Changing a nanobody against Bacillota dephospho-CoA kinase

Target, dephospho-CoA kinase from Bacillota: MKQNNCKIIGLTGGIATGKSTVTNFLIEKGYKVIDADKIARKVVEVGYPAYKQIVKEFGVEILNKDLTIDRAKLGSIVFNDEGKRKKLNSIVHPRVFQEISNLILSYCENQRIVFLDVPLLIEELDLFKKYNIDIDEIWLVYTDEEKQIERLIQRDNFTYEEAEKRIRSQLPMKIKKKYADRIIDNNRNIKELKNTVNNIINRFE

Starting nanobody, numbered sequentially along the chain: QVQLVESGGGLVQAGGSLRLSCAASGSSISDETVGWYRQAPGKQRELVAAIITEELFKYADSVKGRFTLSRDNAKNTVYLQMNSLKPEDTAVYYCNVPDGPDYWGQGTQVTVSS

Co-folded model of the target and the binder:
């Protein structure tokens, strides 16, 4: 039977909100989850077209000894130079979004729901529109900011100041909440998180 | 897919020169990233030099200024010109396409005597 009503769910969150726990649970339940960060890394692997263009633009000095791109060094170069950042994005974005589109088409042949995991989805919504990726709903893995700080300190060995800086680098969770169609609350424990995910999926289907 | 055959090794005195060849068959390597690697006895294989694109080259610090890469697209071959050779350059030399299959050829032995 042909599925004509495939839904694309954008899954996002914030620093230390537990989005990876949610994606792992969805995979365990048999859902397809497209990992946008993994695709972004894949398209710039050694020898790929984007890799060659990046090295041509930025020089061989950005390469590690194994020929992989030193992402920290490249990040430093583009952080302070909008023109170079736009150039890097113009090389990478078309390939990332083509791969996302291909995966959506493939998975939607056999699935009614496909999840698209994008850490900064809300910040990048215009980019997804530009590349014609229609996201039907945004689901936000949510915690209070105090919980984000607690997890960064306890689980990632950050100081309070370091944790606060990391959180401030993104939109506040309160603002992200306003964009979400559904909230996956992760302020409690993993059992309650899984129950919340199950309830949201049951209501959505 | 692409098969690579190394040649041009041999015994040379310190200060001498050799030119290694990496001949490809099966597919063109004119657009491929191609690396030269070496492995001395008891050591791990290490990158020596690579062609990233037509005009972009990366060299290990230990060989900069002494080794030069070139490509002859008509012969589907990449060359490694090795000058001012030192005993520490003694190794089996291999070429490879980094994103291809994890196949390594037999390589070509370079031995530099003092």

All structures and binding outcomes described here were computed, not measured.

1. The starting nanobody served as the first reference, the design to build on and compare against. In its CDR3, proline 98, which rested against target Val46, was changed to phenylalanine. Predicted affinity fell, and the change was dropped. No reliable binding geometry emerged; the ring may have been too bulky, or the loop may have needed proline's rigidity.

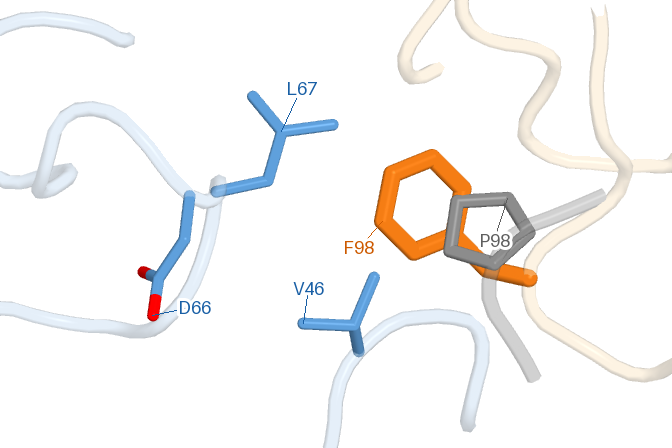
Proline 98 (gray) to phenylalanine (orange), with target Val46, Asp66 and Leu67 in blue. The close-ups each come from a single predicted structure, whose polar contacts are dashed; the text follows the consensus of the predictions, so the two can differ.

2. CDR2 alanine 50, in contact with target Leu67, was changed to phenylalanine. The modelled interaction got much weaker, so alanine stayed. The nanobody could not be placed with confidence, perhaps because a space suited to a methyl group could not take a ring.

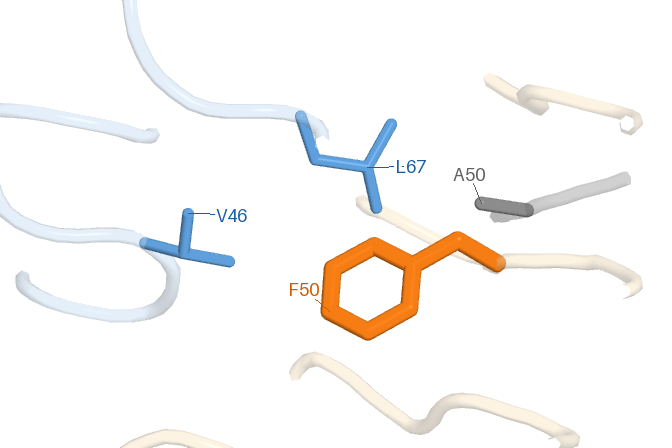
Alanine 50 to phenylalanine, with target Val46 and Leu67.

3. CDR1 threonine 33, which only grazed target Val46, Gly47, Tyr51, Lys52 and Leu67, was changed to valine. Predicted affinity rose, and this design became the reference. Val33 settled against target Val46. Exchanging a hydroxyl for a methyl group at nearly the same size probably suited that nonpolar neighbor.

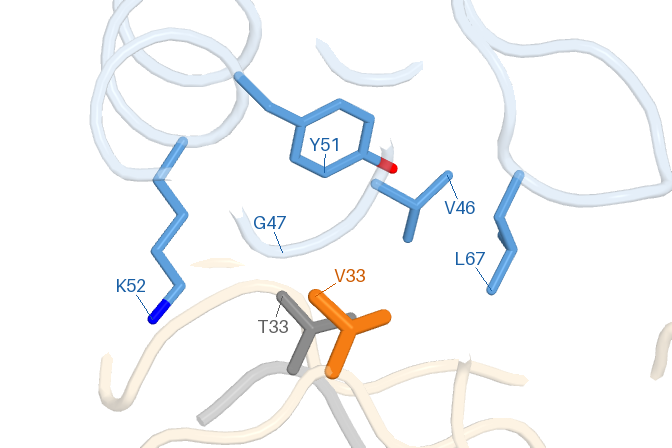
Threonine 33 to valine, with target Val46, Gly47, Tyr51, Lys52 and Leu67.

4. Three CDR2 changes came together: alanine 50 to tyrosine, threonine 53 to glutamate and leucine 56 to phenylalanine. Ala50 had touched target Leu67, Thr53 target Lys52, and Leu56 target Val55 and Lys56. The combination was expected to hurt badly and was discarded. Its contacts were uncertain. Crowding at position 50 would fit design 2, but any of the changes could have contributed.

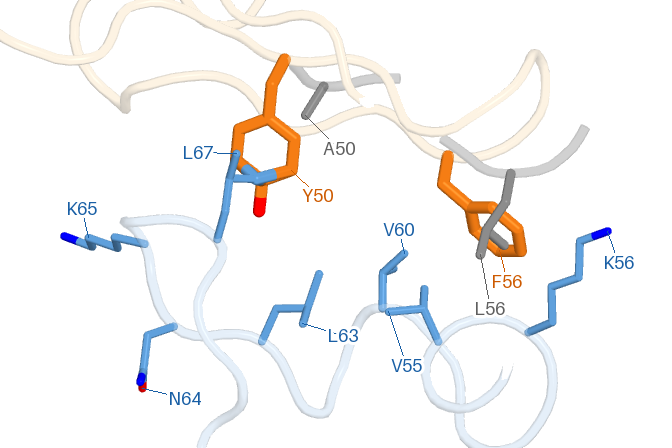
Leucine 56 to phenylalanine and alanine 50 to tyrosine, with target residues including Val55, Lys56 and Leu67.

5. Phenylalanine 57 in CDR2, which brushed target Val60, was changed to lysine. Predicted affinity held about level, and the reference stood. Lysine made equally marginal contact, suggesting that this side chain contributed little.

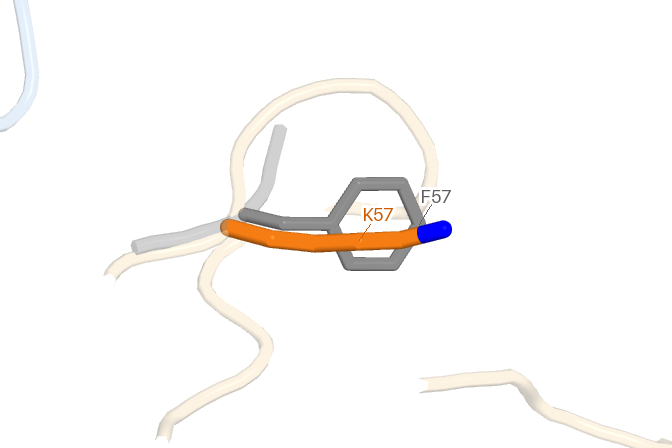
Phenylalanine 57 to lysine, with no target residue near enough to draw.

6. CDR2 alanine 50, beside target Leu67, was changed to asparagine. Predicted affinity fell sharply, and alanine was retained. There was no trustworthy model of the complex. Since a modest polar side chain fared poorly, as the aromatic one had, limited room seemed the likeliest shared cause.

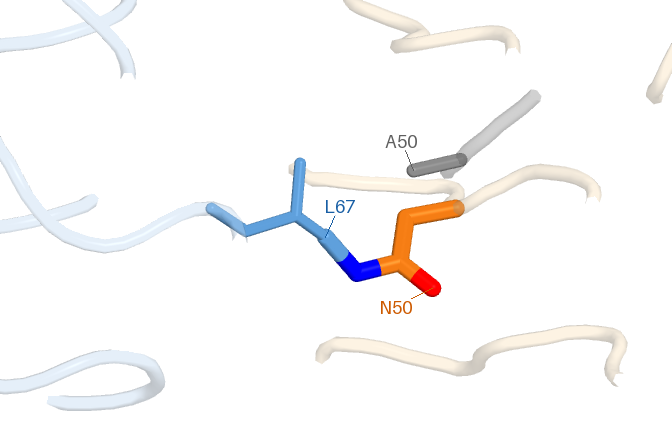
Alanine 50 to asparagine, with target Leu67.

7. CDR2 leucine 56, lying against target Val55 and Lys56, was changed to phenylalanine alone. This was expected to reduce affinity and was not kept. The ring preserved both contacts and also reached target Val60, so lost contacts did not explain the result. A flat ring may have fitted less comfortably than a branched aliphatic chain.

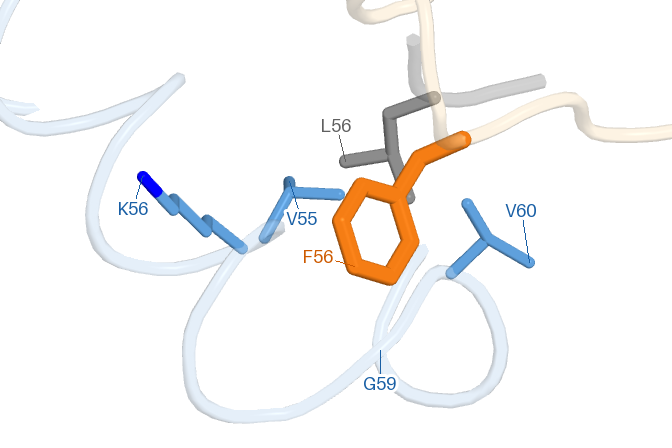
Leucine 56 to phenylalanine, with target Val55, Lys56, Gly59 and Val60.

8. Isoleucine 52 in CDR2, nestled against target Val55 and Leu63, was changed to leucine. The modelled interaction became far weaker, so isoleucine remained. Leu52 kept those partners and added target Val60 and Leu67. However, binder Thr53 lost target Lys52, binder Leu56 lost target Lys56, and binder Lys58 moved from target Leu63 to Leu67. Shifting the side chain's branch point apparently disturbed how the whole loop sat.

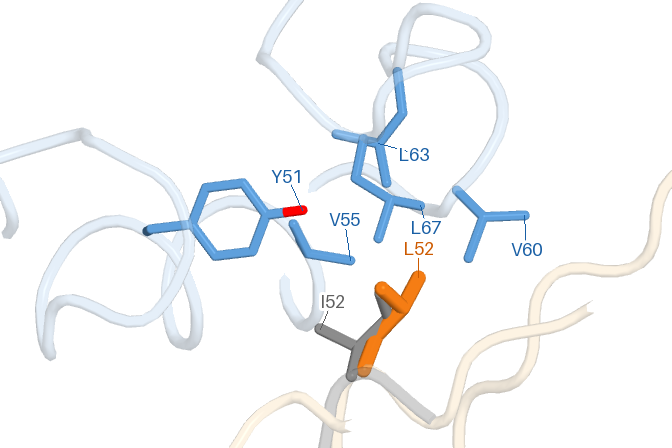
Isoleucine 52 to leucine, with target Tyr51, Val55, Val60, Leu63 and Leu67.

9. CDR2 leucine 56, touching target Val55 and Lys56, was changed to isoleucine. Little difference in affinity was predicted, and the reference kept leucine. Ile56 met the same partners, suggesting that branching mattered less here than at position 52.

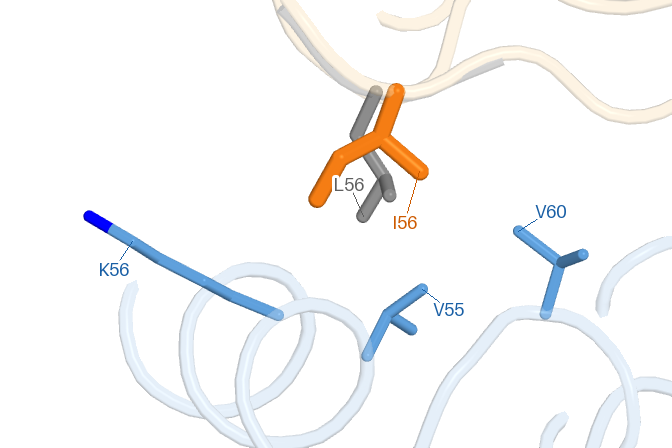
Leucine 56 to isoleucine, with target Val55, Lys56 and Val60.

10. This design changed aspartate 31 to histidine in CDR1, and isoleucine 52 to lysine and leucine 56 to aspartate in CDR2. The Asp31 backbone had hydrogen-bonded to target Lys52, while Ile52 touched target Val55 and Leu63, and Leu56 target Val55 and Lys56. A large fall in predicted affinity ruled the set out. No dependable bound arrangement was found. Placing charges against nonpolar surface was a plausible cause, though no change was isolated.

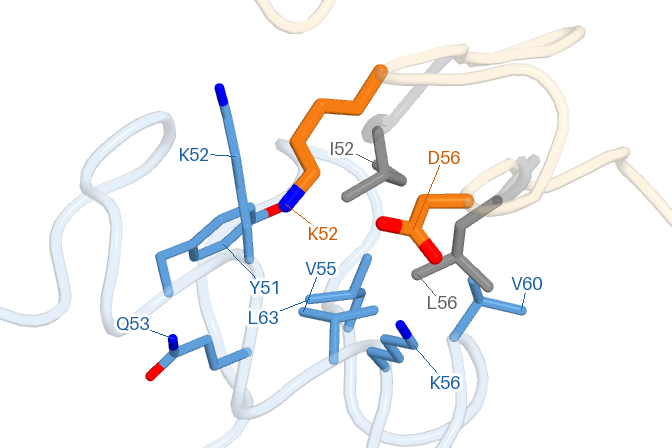
Isoleucine 52 to lysine and leucine 56 to aspartate, overlaid on the reference's pose, with target residues including Val55, Lys56 and Leu63.

11. Within CDR2, the changes were threonine 53 to glutamine, leucine 56 to glutamate and lysine 58 to phenylalanine. Thr53 had contacted target Lys52, Leu56 target Val55 and Lys56, and Lys58 target Leu63. The modelled interaction got weaker, and none was carried forward. Gln53 still touched target Lys52 and hydrogen-bonded to its backbone, but Glu56 only skimmed the surface. Phe58 lay against target Leu67, and binder Ile52 lost target Leu63. The lost packing may have outweighed the new bond.

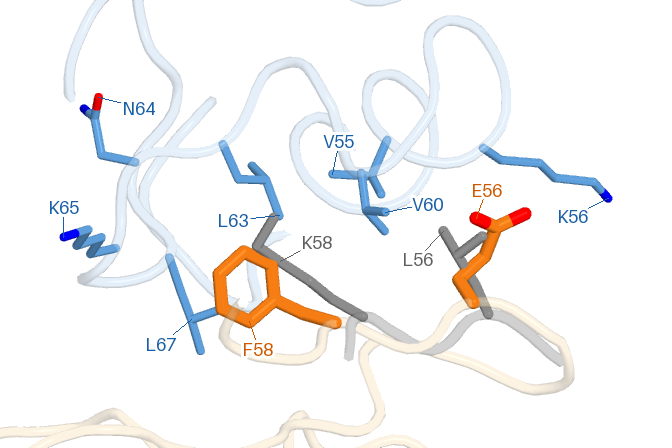
Lysine 58 to phenylalanine and leucine 56 to glutamate, with target residues including Val55, Lys56, Leu63 and Leu67.

12. Aspartate 31 to tyrosine and valine 33 to alanine in CDR1 were combined with proline 98 to serine in CDR3. Asp31 had bonded through its backbone to target Lys52, and the other two had touched target Val46. Together they were expected to reduce affinity greatly and were set aside. The binding geometry was unresolved. Reduced nonpolar cover for target Val46 could have contributed, as could the tyrosine.

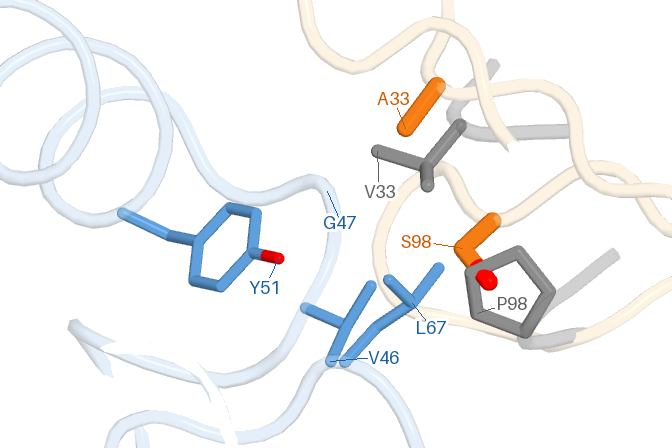
Valine 33 to alanine and proline 98 to serine, with target Val46, Gly47, Tyr51 and Leu67.

13. CDR3 aspartate 102, which had no consistent target contact, was changed to asparagine. The change was expected to help and joined Val33 in the reference. Asn102 also lacked a regular partner, but binder Tyr37, in the framework, and Lys58 gained hydrogen bonds to the backbones of target Lys65 and Val60, respectively. Removing the charge may have acted indirectly, though the contacts did not show how.

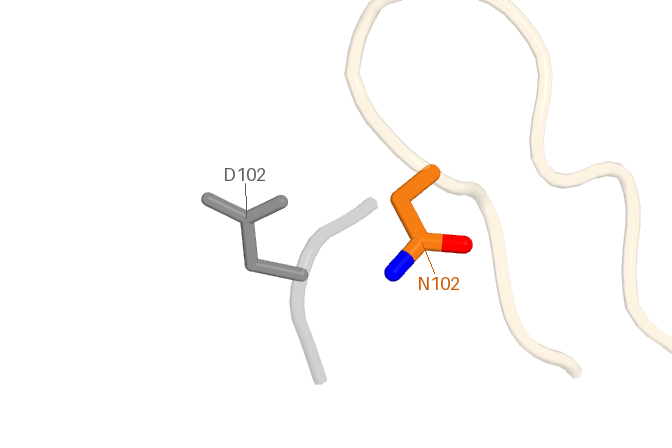
Aspartate 102 to asparagine, with the earlier binder overlaid on the new pose and no target residue close enough to show.

14. Proline 101, another CDR3 residue without lasting target contact, was changed to arginine. The modelled interaction was essentially unchanged, so proline stayed. Arginine found no stable partner either, which probably explained the indifference.

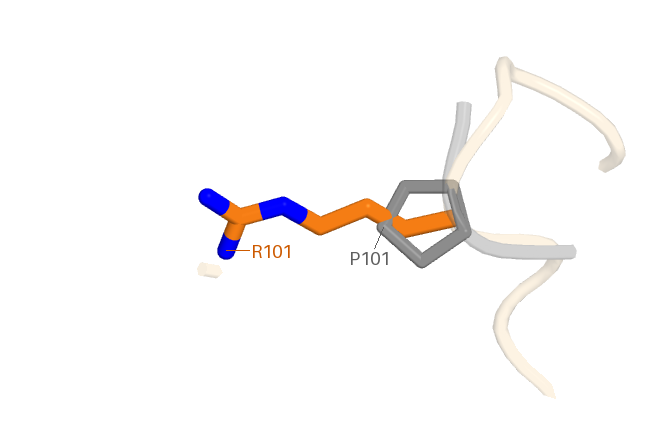
Proline 101 to arginine, with no target residue within drawing range.

15. The changes were glutamate 32 to leucine in CDR1, phenylalanine 57 to lysine in CDR2 and aspartate 99 to glutamine in CDR3. Glu32 had no persistent target contact, Phe57 grazed target Val60, and Asp99 grazed target Val46. Predicted affinity rose, and all three entered the reference. Gln99 packed against target Val46 and Gly47, and binder Pro98 gained target Leu67, while Leu32 and Lys57 remained peripheral. The contacts pointed toward Gln99, and the lysine had been neutral in design 5, but the credit could not be assigned to one change.

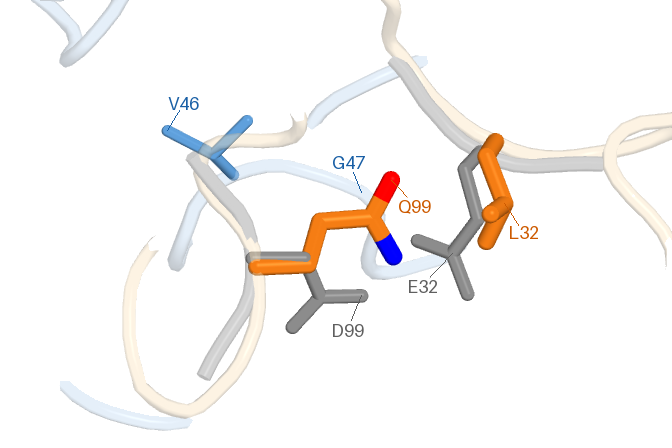
Aspartate 99 to glutamine and glutamate 32 to leucine, with target Val46 and Gly47.

Design 15 was the best overall, carrying Leu32, Val33, Lys57, Gln99 and Asn102. Its predicted affinity was far above that of the starting nanobody, although its interface was modelled with only moderate confidence.

Final sequence: QVQLVESGGGLVQAGGSLRLSCAASGSSISDLVVGWYRQAPGKQRELVAAIITEELKKYADSVKGRFTLSRDNAKNTVYLQMNSLKPEDTAVYYCNVPQGPNYWGQGTQVTVSS

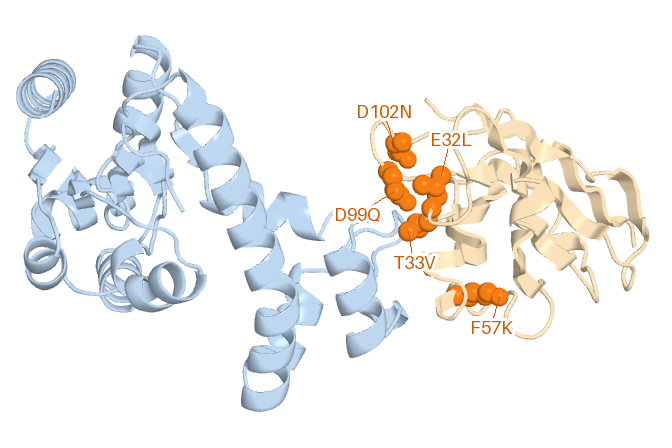
The final complex, with the target in pale blue, the nanobody in pale orange and the changed side chains as orange spheres.

For this target, the predictions favored closely fitting aliphatic side chains against a largely nonpolar patch. Binder CDR2 carried much of the interface: a small alanine at 50 against target Leu67, isoleucine at 52 against target Val55 and Leu63, and leucine or isoleucine at 56 against the target's helical Val55 and Lys56. Around target Val46, the preferred binder set was valine at 33, proline at 98 and, less certainly, glutamine at 99. Binder Leu47, Thr53 and Lys58 added packing, while Tyr37, Lys58 and the Asp31 backbone supplied hydrogen bonds. Away from direct contact, neutral asparagine was favored over aspartate at binder position 102, and positions 57 and 101 tolerated a positive charge.

The predictions argued against enlarging binder Ala50, moving the branch point of Ile52, or putting phenylalanine at 56 or 98. Charges at 52 and 56 also looked unfavorable, though that evidence came only from combined changes.